# Mutating a minibinder against a bacterial GIY-YIG domain-containing protein

The target is a bacterial GIY-YIG domain-containing protein.

Target sequence: MSYKLNFDKPLEFKPQYFKGLSGVVGIYFIFMKKKKVTYPFRDSKLIYIGMSEKKTNSIASRLSDHYNGKSSNLGLQNYQKITDLMFTYLNFSIIQSIWKYRIEDFESYLLLDFVREFGVYPICNNKTGFPELGEGYEGIVTVDWNYFN

Starting binder: DEEAAAERGLSPRRRRALRDFRRAMRRLRALARRRGVDALSAYREEEQNIIRRIREADEDELEVVIRRRREMVRFLRQLLAAADDGDEADLNFA

Predicted structure:
């Protein structure tokens, strides 16, 4: 059994939309509303893939820190200054029945899939090198990267 | 009873959201039982969390909190439907 993950309507990257995600752990995706990055293989609005594994440092907290410039992510801070940002997320509590590995493994899997599709990590993730595929992850989940076109 | 008392003081928007969510969850549990699948027990904690948040969230949080209940119901409906097909399942998350 494999699962194709689709995203619903994006949310504006603004504090009013972070607060309702208090206590939510999972993966979040920050992207530009109208602009794209030219990645090696394909363009995308997506600039950052982030993760929260603790309810006490939830997606809400992480998004708020990025928004307020309290994270160490200079790229996100600068993109926020020059363009409108959007976000979406995957609630890990919901997908645990179909992803039996750790959330860190899920984050790594998504980053690997992005690199395969676009040629490098998202521009604000500040990562290099070749991602390593974890064993037993193949074919479980696919992501619709077209959402970020 | 304490829960019922708190819910009597809720706005119409919150009461509707709770009613709709509980109805949807009852239907999903009935479907899971007909198929002999205990797929929903893993979601009990998140179900209660969503109920609590609809009751207790501030008004400025409420749009996203109500959206979370729709996301959960949509996901579980699709998950239960996919159990019959054995094919790829489309799952929506936000």
């Amino acid at each position: 059994m494999s699962y194709k993950l689709n995203f619903d309507k994006p949310l504006e990257f603004k504090p009013q939309y972070f607060k309702g995600l208090s206590g939510v752990v999972g993966i979040y995706f920050i992207f530009m509303k109208k602009k794209k990055v030219t990645y090696p293989f394909r363009d995308s609005k997506l600039i950052y893939i982030g993760m929260s594994e603790k309810k006490t440092n939830s997606i809400a907290s992480r998004l708020s820190d990025h928004y307020n410039g309290k994270s160490s992510n200079l790229g996100l801070q600068n993109y926020q200054k020059i363009t409108d940002l959007m976000f979406t997320y995957l609630n890990f509590s919901i997908i645990q029945s179909i992803w039996k590995y750790r959330i860190e493994d899920f984050e790594s899997y998504l980053l690997l899939d992005f690199v395969r599709e676009f040629g490098v990590y998202p521009i604000c993730n500040n990562k290099t090198g070749f991602p390593e595929l974890g064993e037993g992850y193949e074919g479980i989940v696919t992501v619709d990267w077209n959402y970020f076109n | 009873d304490e829960e019922a008392a708190a819910e009597r003081g809720l706005s119409p928007r919150r009461r509707r959201a709770l009613r709709d969510f509980r109805r949807a969850m009852r239907r999903l549990r009935a479907l899971a039982r007909r198929r002999g699948v205990d797929a929903l027990s893993a979601y009990r904690e998140e179900e209660q969390n969503i109920i609590r948040r609809i009751r207790e969230a501030d008004e400025d949080e409420l749009e996203v909190v109500i959206r979370r209940r729709r996301e959960m119901v949509r996901f579980l409906r699709q998950l239960l439907a996919a159990a019959d097909d054995g094919d790829e399942a489309d799952l929506n998350f936000a």

All structures and binding outcomes here come from computed models of the complex, not from measurements.

## L91R, F93H, A94F

Problem: Is this mutant predicted to outperform the starting design?

Solution: No, it is on par, so the start remains the current lead. Binder L91, F93 and A94 originally pair with the backbone of target K4, N6 and D8, while L91 and F93 cover target L5. The replacements lose these contacts and the binder shifts. New contacts, including a salt bridge from binder R70 to target D8, may compensate.

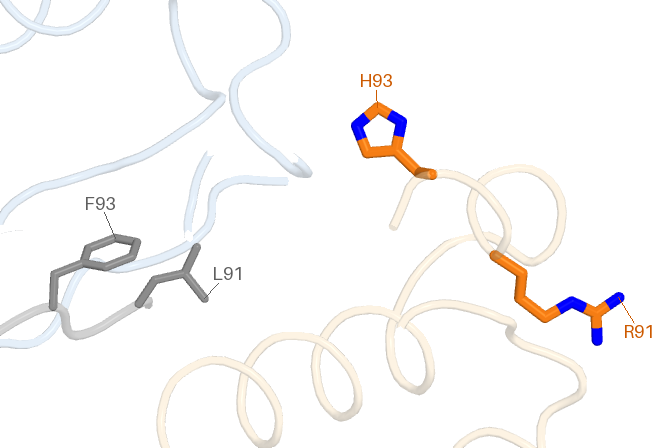
F93H and L91R, with the old binder overlaid on the new pose, show old side chains in gray and new in orange, with no target residue (otherwise blue) near enough to draw. Throughout, dashed lines are the polar contacts of just the one model drawn; the text counts only contacts that most of the models share.

## D38R, A82G, N92T

Problem: Do these mutations compromise predicted recognition of the target?

Solution: No, it improves, and this mutant becomes the current lead. In the binder's strand, N92 only grazes target N6, whereas T92 rests against target F7 and D8. Threonine's branched side chain suits strands, which may help. Binder position 38 stays out of steady contact and 82 stays marginal, but their effects are not separated. Binder R53 and D87 gain hydrogen bonds to the target backbone.

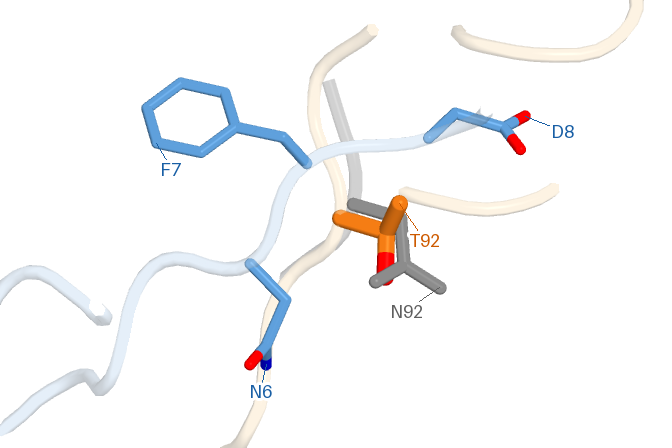
N92T is shown beside target N6, F7 and D8.

## F75L, L79Y, A94N

Problem: Is this mutant a predicted improvement over the current lead?

Solution: No, it is a large step backward. On binder helix 4, L75 and Y79 both reach target I98, but terminal N94 loses alanine's contacts with target D8 and Y89. The binder shifts, and its backbone pairing with target S2 breaks. The added hydrophobic contact apparently cannot offset a strand loosened at both ends.

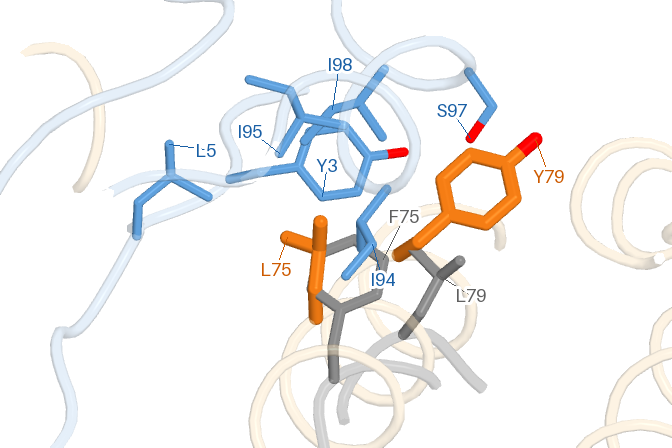
F75L and L79Y are shown with target Y3, I94, I95 and I98.

## R53L, E63L

Problem: Is this mutant expected to bind better than the current lead?

Solution: No, it underperforms. On binder helix 3, R53 donates a hydrogen bond to the backbone of target K19, which leucine's side chain cannot do. Binder L63 settles against target Y17, but binder V65 leaves target G20. The losses seem to outweigh the gain.

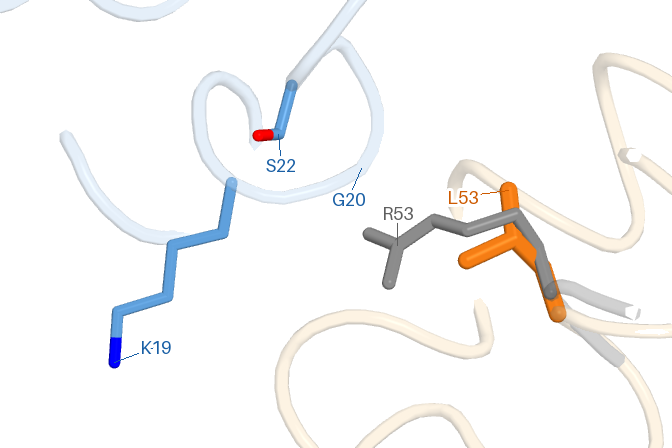
R53L is shown near target K19, G20 and S22.

## A89V, F93M

Problem: Do these mutations harm modelled recognition?

Solution: No, it improves, and both carry forward into the current lead. Binder V89 keeps alanine's backbone pairing with target S2 and K4, and may stabilize the strand. Flexible M93 retains phenylalanine's contacts with target L5, L90, I94 and I95 and adds target F7. Either mutation could be responsible.

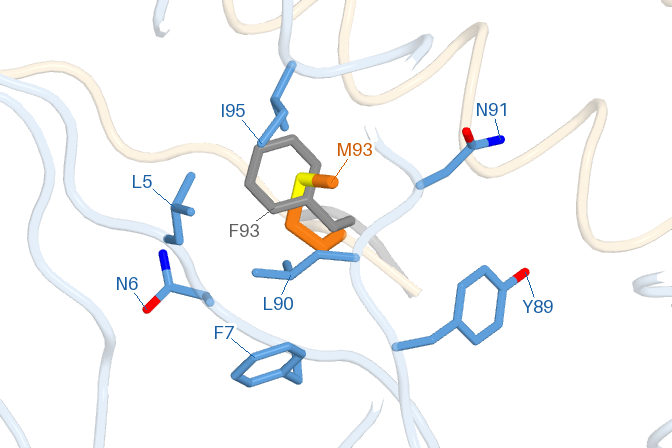
F93M is shown among target L5, F7, L90 and I95.

## Y43F, A83Y

Problem: Does this mutant improve on the current lead in predicted binding?

Solution: No, it is much worse. On binder helix 3, Y43 hydrogen-bonds to target S97 and the backbone of target I94. F43 keeps the ring contact but lacks the hydroxyl for those bonds, a plausible cause. Binder Y83 merely brushes target M1, though it may contribute, and binder M93 loses target F7 and I94.

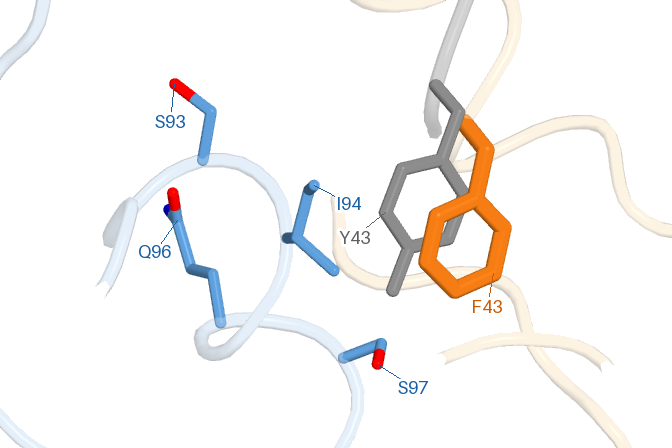
Y43F is shown with target S93, I94, Q96 and S97.

## A39L, A42I, L91F

Problem: Is this mutant predicted to outperform the current lead?

Solution: No, it falls far short. In the current lead, binder A39 and A42 lie by target S97 and Q96, while binder L91 nestles against target Y3, L5 and I98. Larger side chains might crowd these sites, but the mutant cannot be placed reliably, so its contacts are unknown.

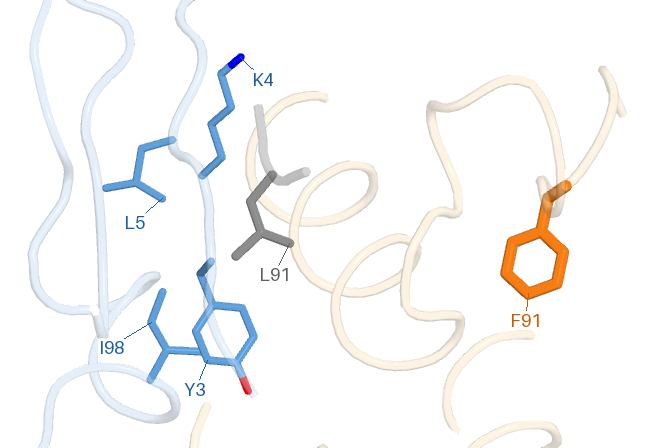
L91F, overlaid on the earlier design's pose, is shown with target Y3, K4, L5 and I98.

## A42Y, R68L, L91T

Problem: Do these mutations compromise predicted recognition?

Solution: Yes, severely. Binder Y42 lies against target Q96 and S97, and binder L68 trades arginine's hydrogen bond to target G20 for contact with target V24 and Y89. Binder T91 loses leucine's hydrophobic contacts and backbone pairing, and the binder shifts. Weakened anchoring by both strand and helix may explain the drop.

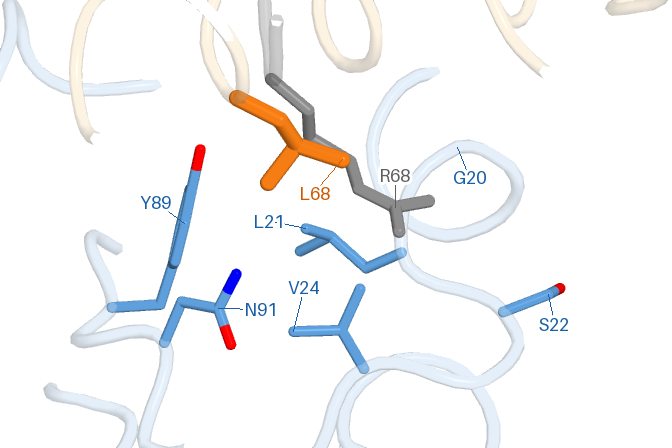
R68L is shown with target G20, L21, V24 and Y89.

## R67W, E71Q, F75I

Problem: Is this mutant a computed improvement over the current lead?

Solution: No, it is a major setback. All three sites lie on binder helix 4, where R67 hydrogen-bonds to the backbone of target K9, E71 bonds to target Y89, and F75 covers target I94 and I95. Changing charge and shape together may disrupt this face, but no dependable arrangement emerges to show how.

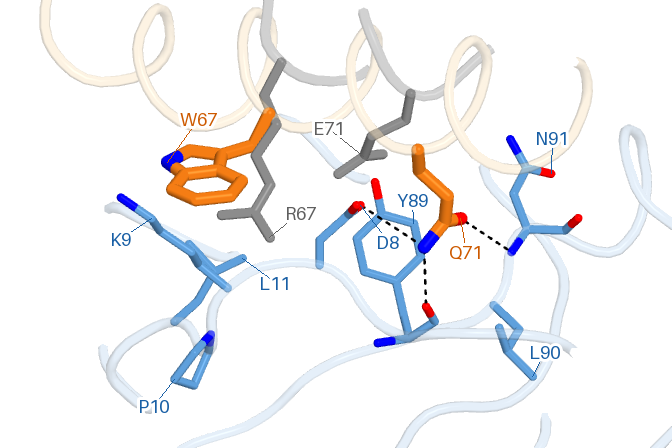
R67W and E71Q are shown with target D8, K9, L11 and Y89.

## E61K, E88D, D90E

Problem: Is this mutant expected to outperform the current lead?

Solution: No, it does far worse. Binder E61 lies against target K19, so lysine could introduce repulsion. The strand mutations keep their charge but alter reach, including at binder D90, which hydrogen-bonds to target N6. The mutant's placement is too uncertain to confirm either effect.

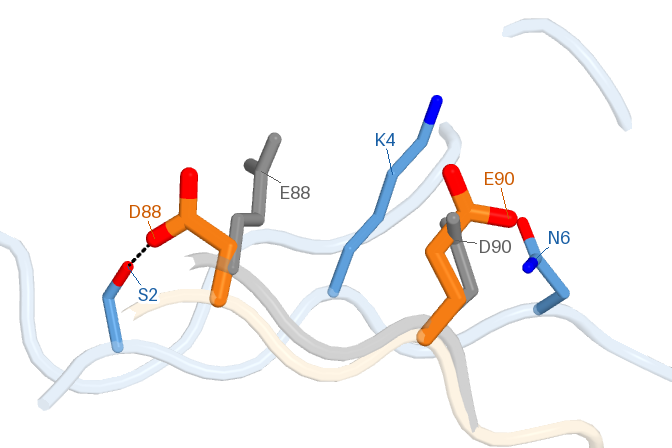
E88D and D90E are shown beside target S2, K4 and N6.

## A39S, V64F, D87Y

Problem: Does modelled recognition suffer with these mutations?

Solution: Yes, greatly. Binder V64 fits against target Y17, G20 and L21, while F64 loses L21, suggesting that the ring fits poorly. Binder Y87 loses aspartate's backbone pairing with target S2, and binder S39 makes no lasting contact. Binder R67 also lets go of target K9 and L11.

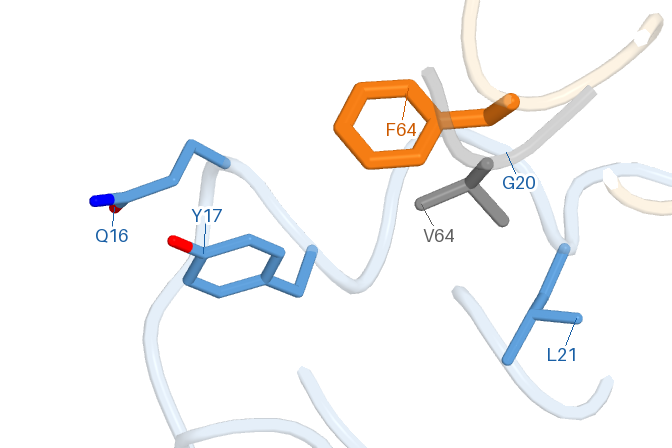
V64F is shown with target Q16, Y17, G20 and L21.

## Y43N, V64L, M93I

Problem: Is this mutant a predicted advance on the current lead?

Solution: No, it is a large step backward. Binder N43 hydrogen-bonds to target S93 and S97 but loses tyrosine's hold on target I94. Binder L64 loses target L21, and binder I93 gives up target I94 and I95 while adding backbone pairing with target D8. Uncovering these hydrophobic residues may be costly, though no single mutation can be blamed.

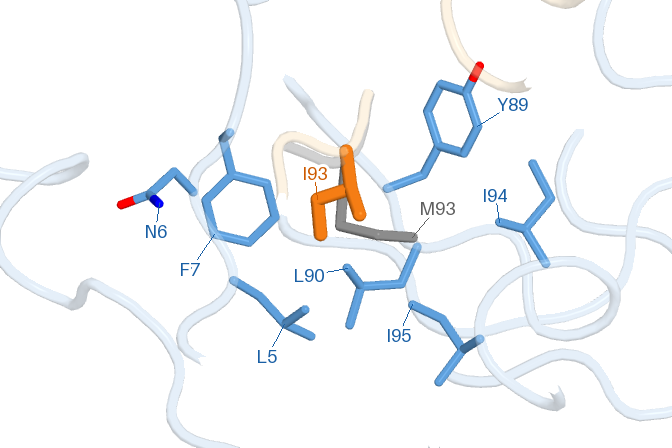
M93I is shown among target L5, F7, L90, I94 and I95.

## Y43T, E61D, E71V

Problem: Does this mutant beat the current lead in computed binding?

Solution: No, it underperforms badly. Each side chain shortens, plausibly putting target I94, K19 and Y89 beyond the reach of binder positions 43, 61 and 71, respectively. Without a reliable model of the complex, this remains an inference.

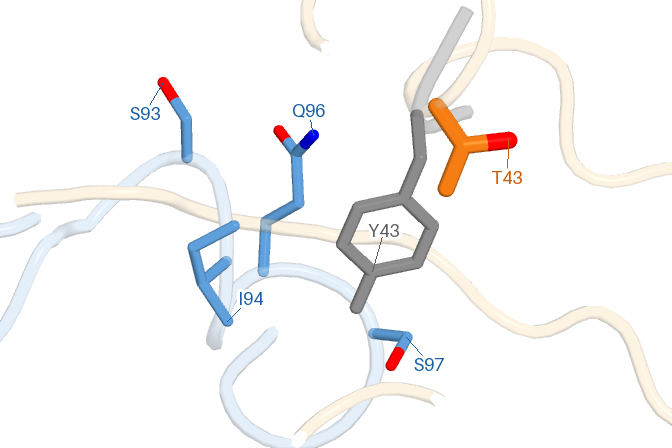
Y43T, overlaid on the earlier design's pose, is shown with target S93, I94, Q96 and S97.

## E45Q, E71K, M72Y

Problem: Do these mutations compromise predicted recognition?

Solution: Yes, heavily. E45Q removes the charge behind a salt bridge to target K55, E71K reverses the charge beside target Y89, and M72Y puts a rigid ring where methionine meets target I94. Any could matter, but the mutant has no trustworthy placement to distinguish them.

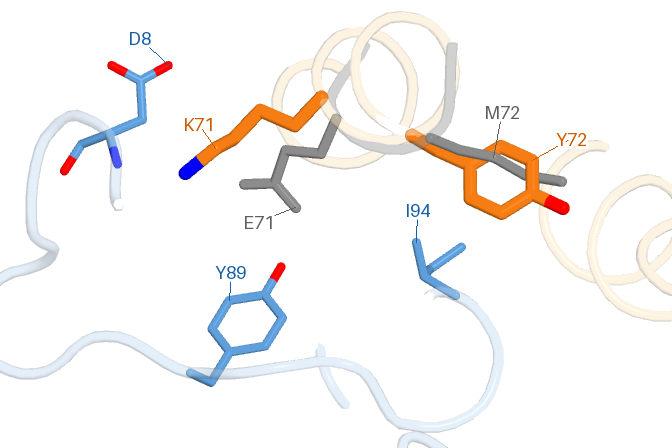
E71K and M72Y, overlaid on the earlier design's pose, are shown with target D8, Y89 and I94.

## F75Y, D90S, M93A

Problem: Is this mutant a predicted improvement over the current lead?

Solution: Yes, and it becomes the current lead. Binder Y75 keeps phenylalanine's contacts with target I94 and I95. Binder S90 loses the hydrogen bond to target N6, and binder A93 sheds methionine's hydrophobic contacts while keeping its backbone pairing. Binder T92 gains contact with target F7 and D8, perhaps reflecting a better-seated strand, but the contacts do not fully explain the gain.

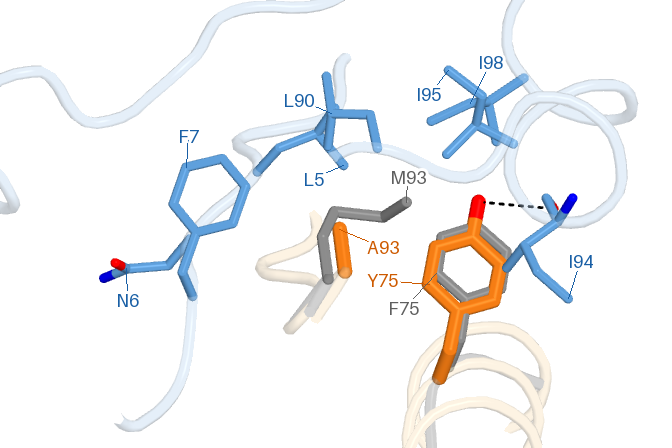
M93A and F75Y are shown with target L5, N6, F7, I94 and I95.

## S90V, L91F, A93F

Problem: Is this mutant expected to outperform the current lead?

Solution: No, it is far worse. Binder V90, like serine, only skims target K4, binder F91 keeps leucine's partners, and binder F93 adds target L5, F7, L90 and I95. However, binder M72 loses target I94, and binder A94 loses its backbone bond to target D8. Since the starting design accommodates F93, the trouble may be F91 or the rings together, though the contacts leave this open.

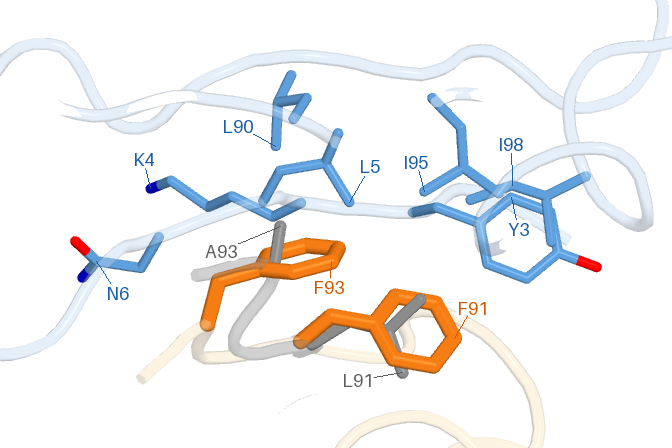
L91F and A93F are shown with target Y3, L5, L90, I95 and I98.

## D38R, F75Y, A82G, A89V, D90S, N92T and F93A together

The best design carries these mutations and is predicted to bind far better than the start.

Final binder: DEEAAAERGLSPRRRRALRDFRRAMRRLRALARRRGVRALSAYREEEQNIIRRIREADEDELEVVIRRRREMVRYLRQLLAGADDGDEVSLTAA

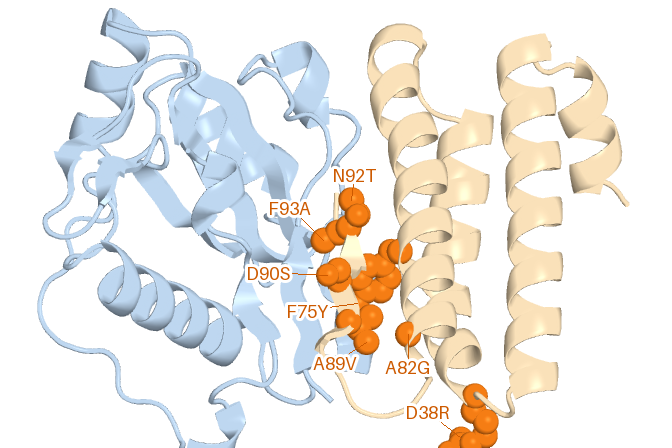
The final complex shows the target in pale blue and the binder in pale orange, with side chains that differ from the start as orange spheres.

## What the predictions favor

Because every mutant combines mutations, preferences at single positions are inferences. The predictions favor a binder segment, positions 89 to 94, that pairs with the target backbone from S2 to D8. Valine at 89, leucine at 91 and threonine at 92 suit it, while alanine suffices at 93.

On binder helix 3, they favor tyrosine at 43, offering both ring and hydroxyl to target I94 and S97, an acid at 45 for target K55, and arginine at 53 for the backbone of target K19. On helix 4, they favor compact valine at 64, arginines at 67 and 68 for target backbone bonds, glutamate at 71 for target Y89, and methionine at 72 with an aromatic ring at 75 over target I94. Binder D60 and E61 complement target K19, as binder R74 does target D8.

The models argue against extra bulk at binder 64 or 91, replacing binder Y43 or E71, and gaining hydrophobic contact at the expense of hydrogen bonds to the target backbone.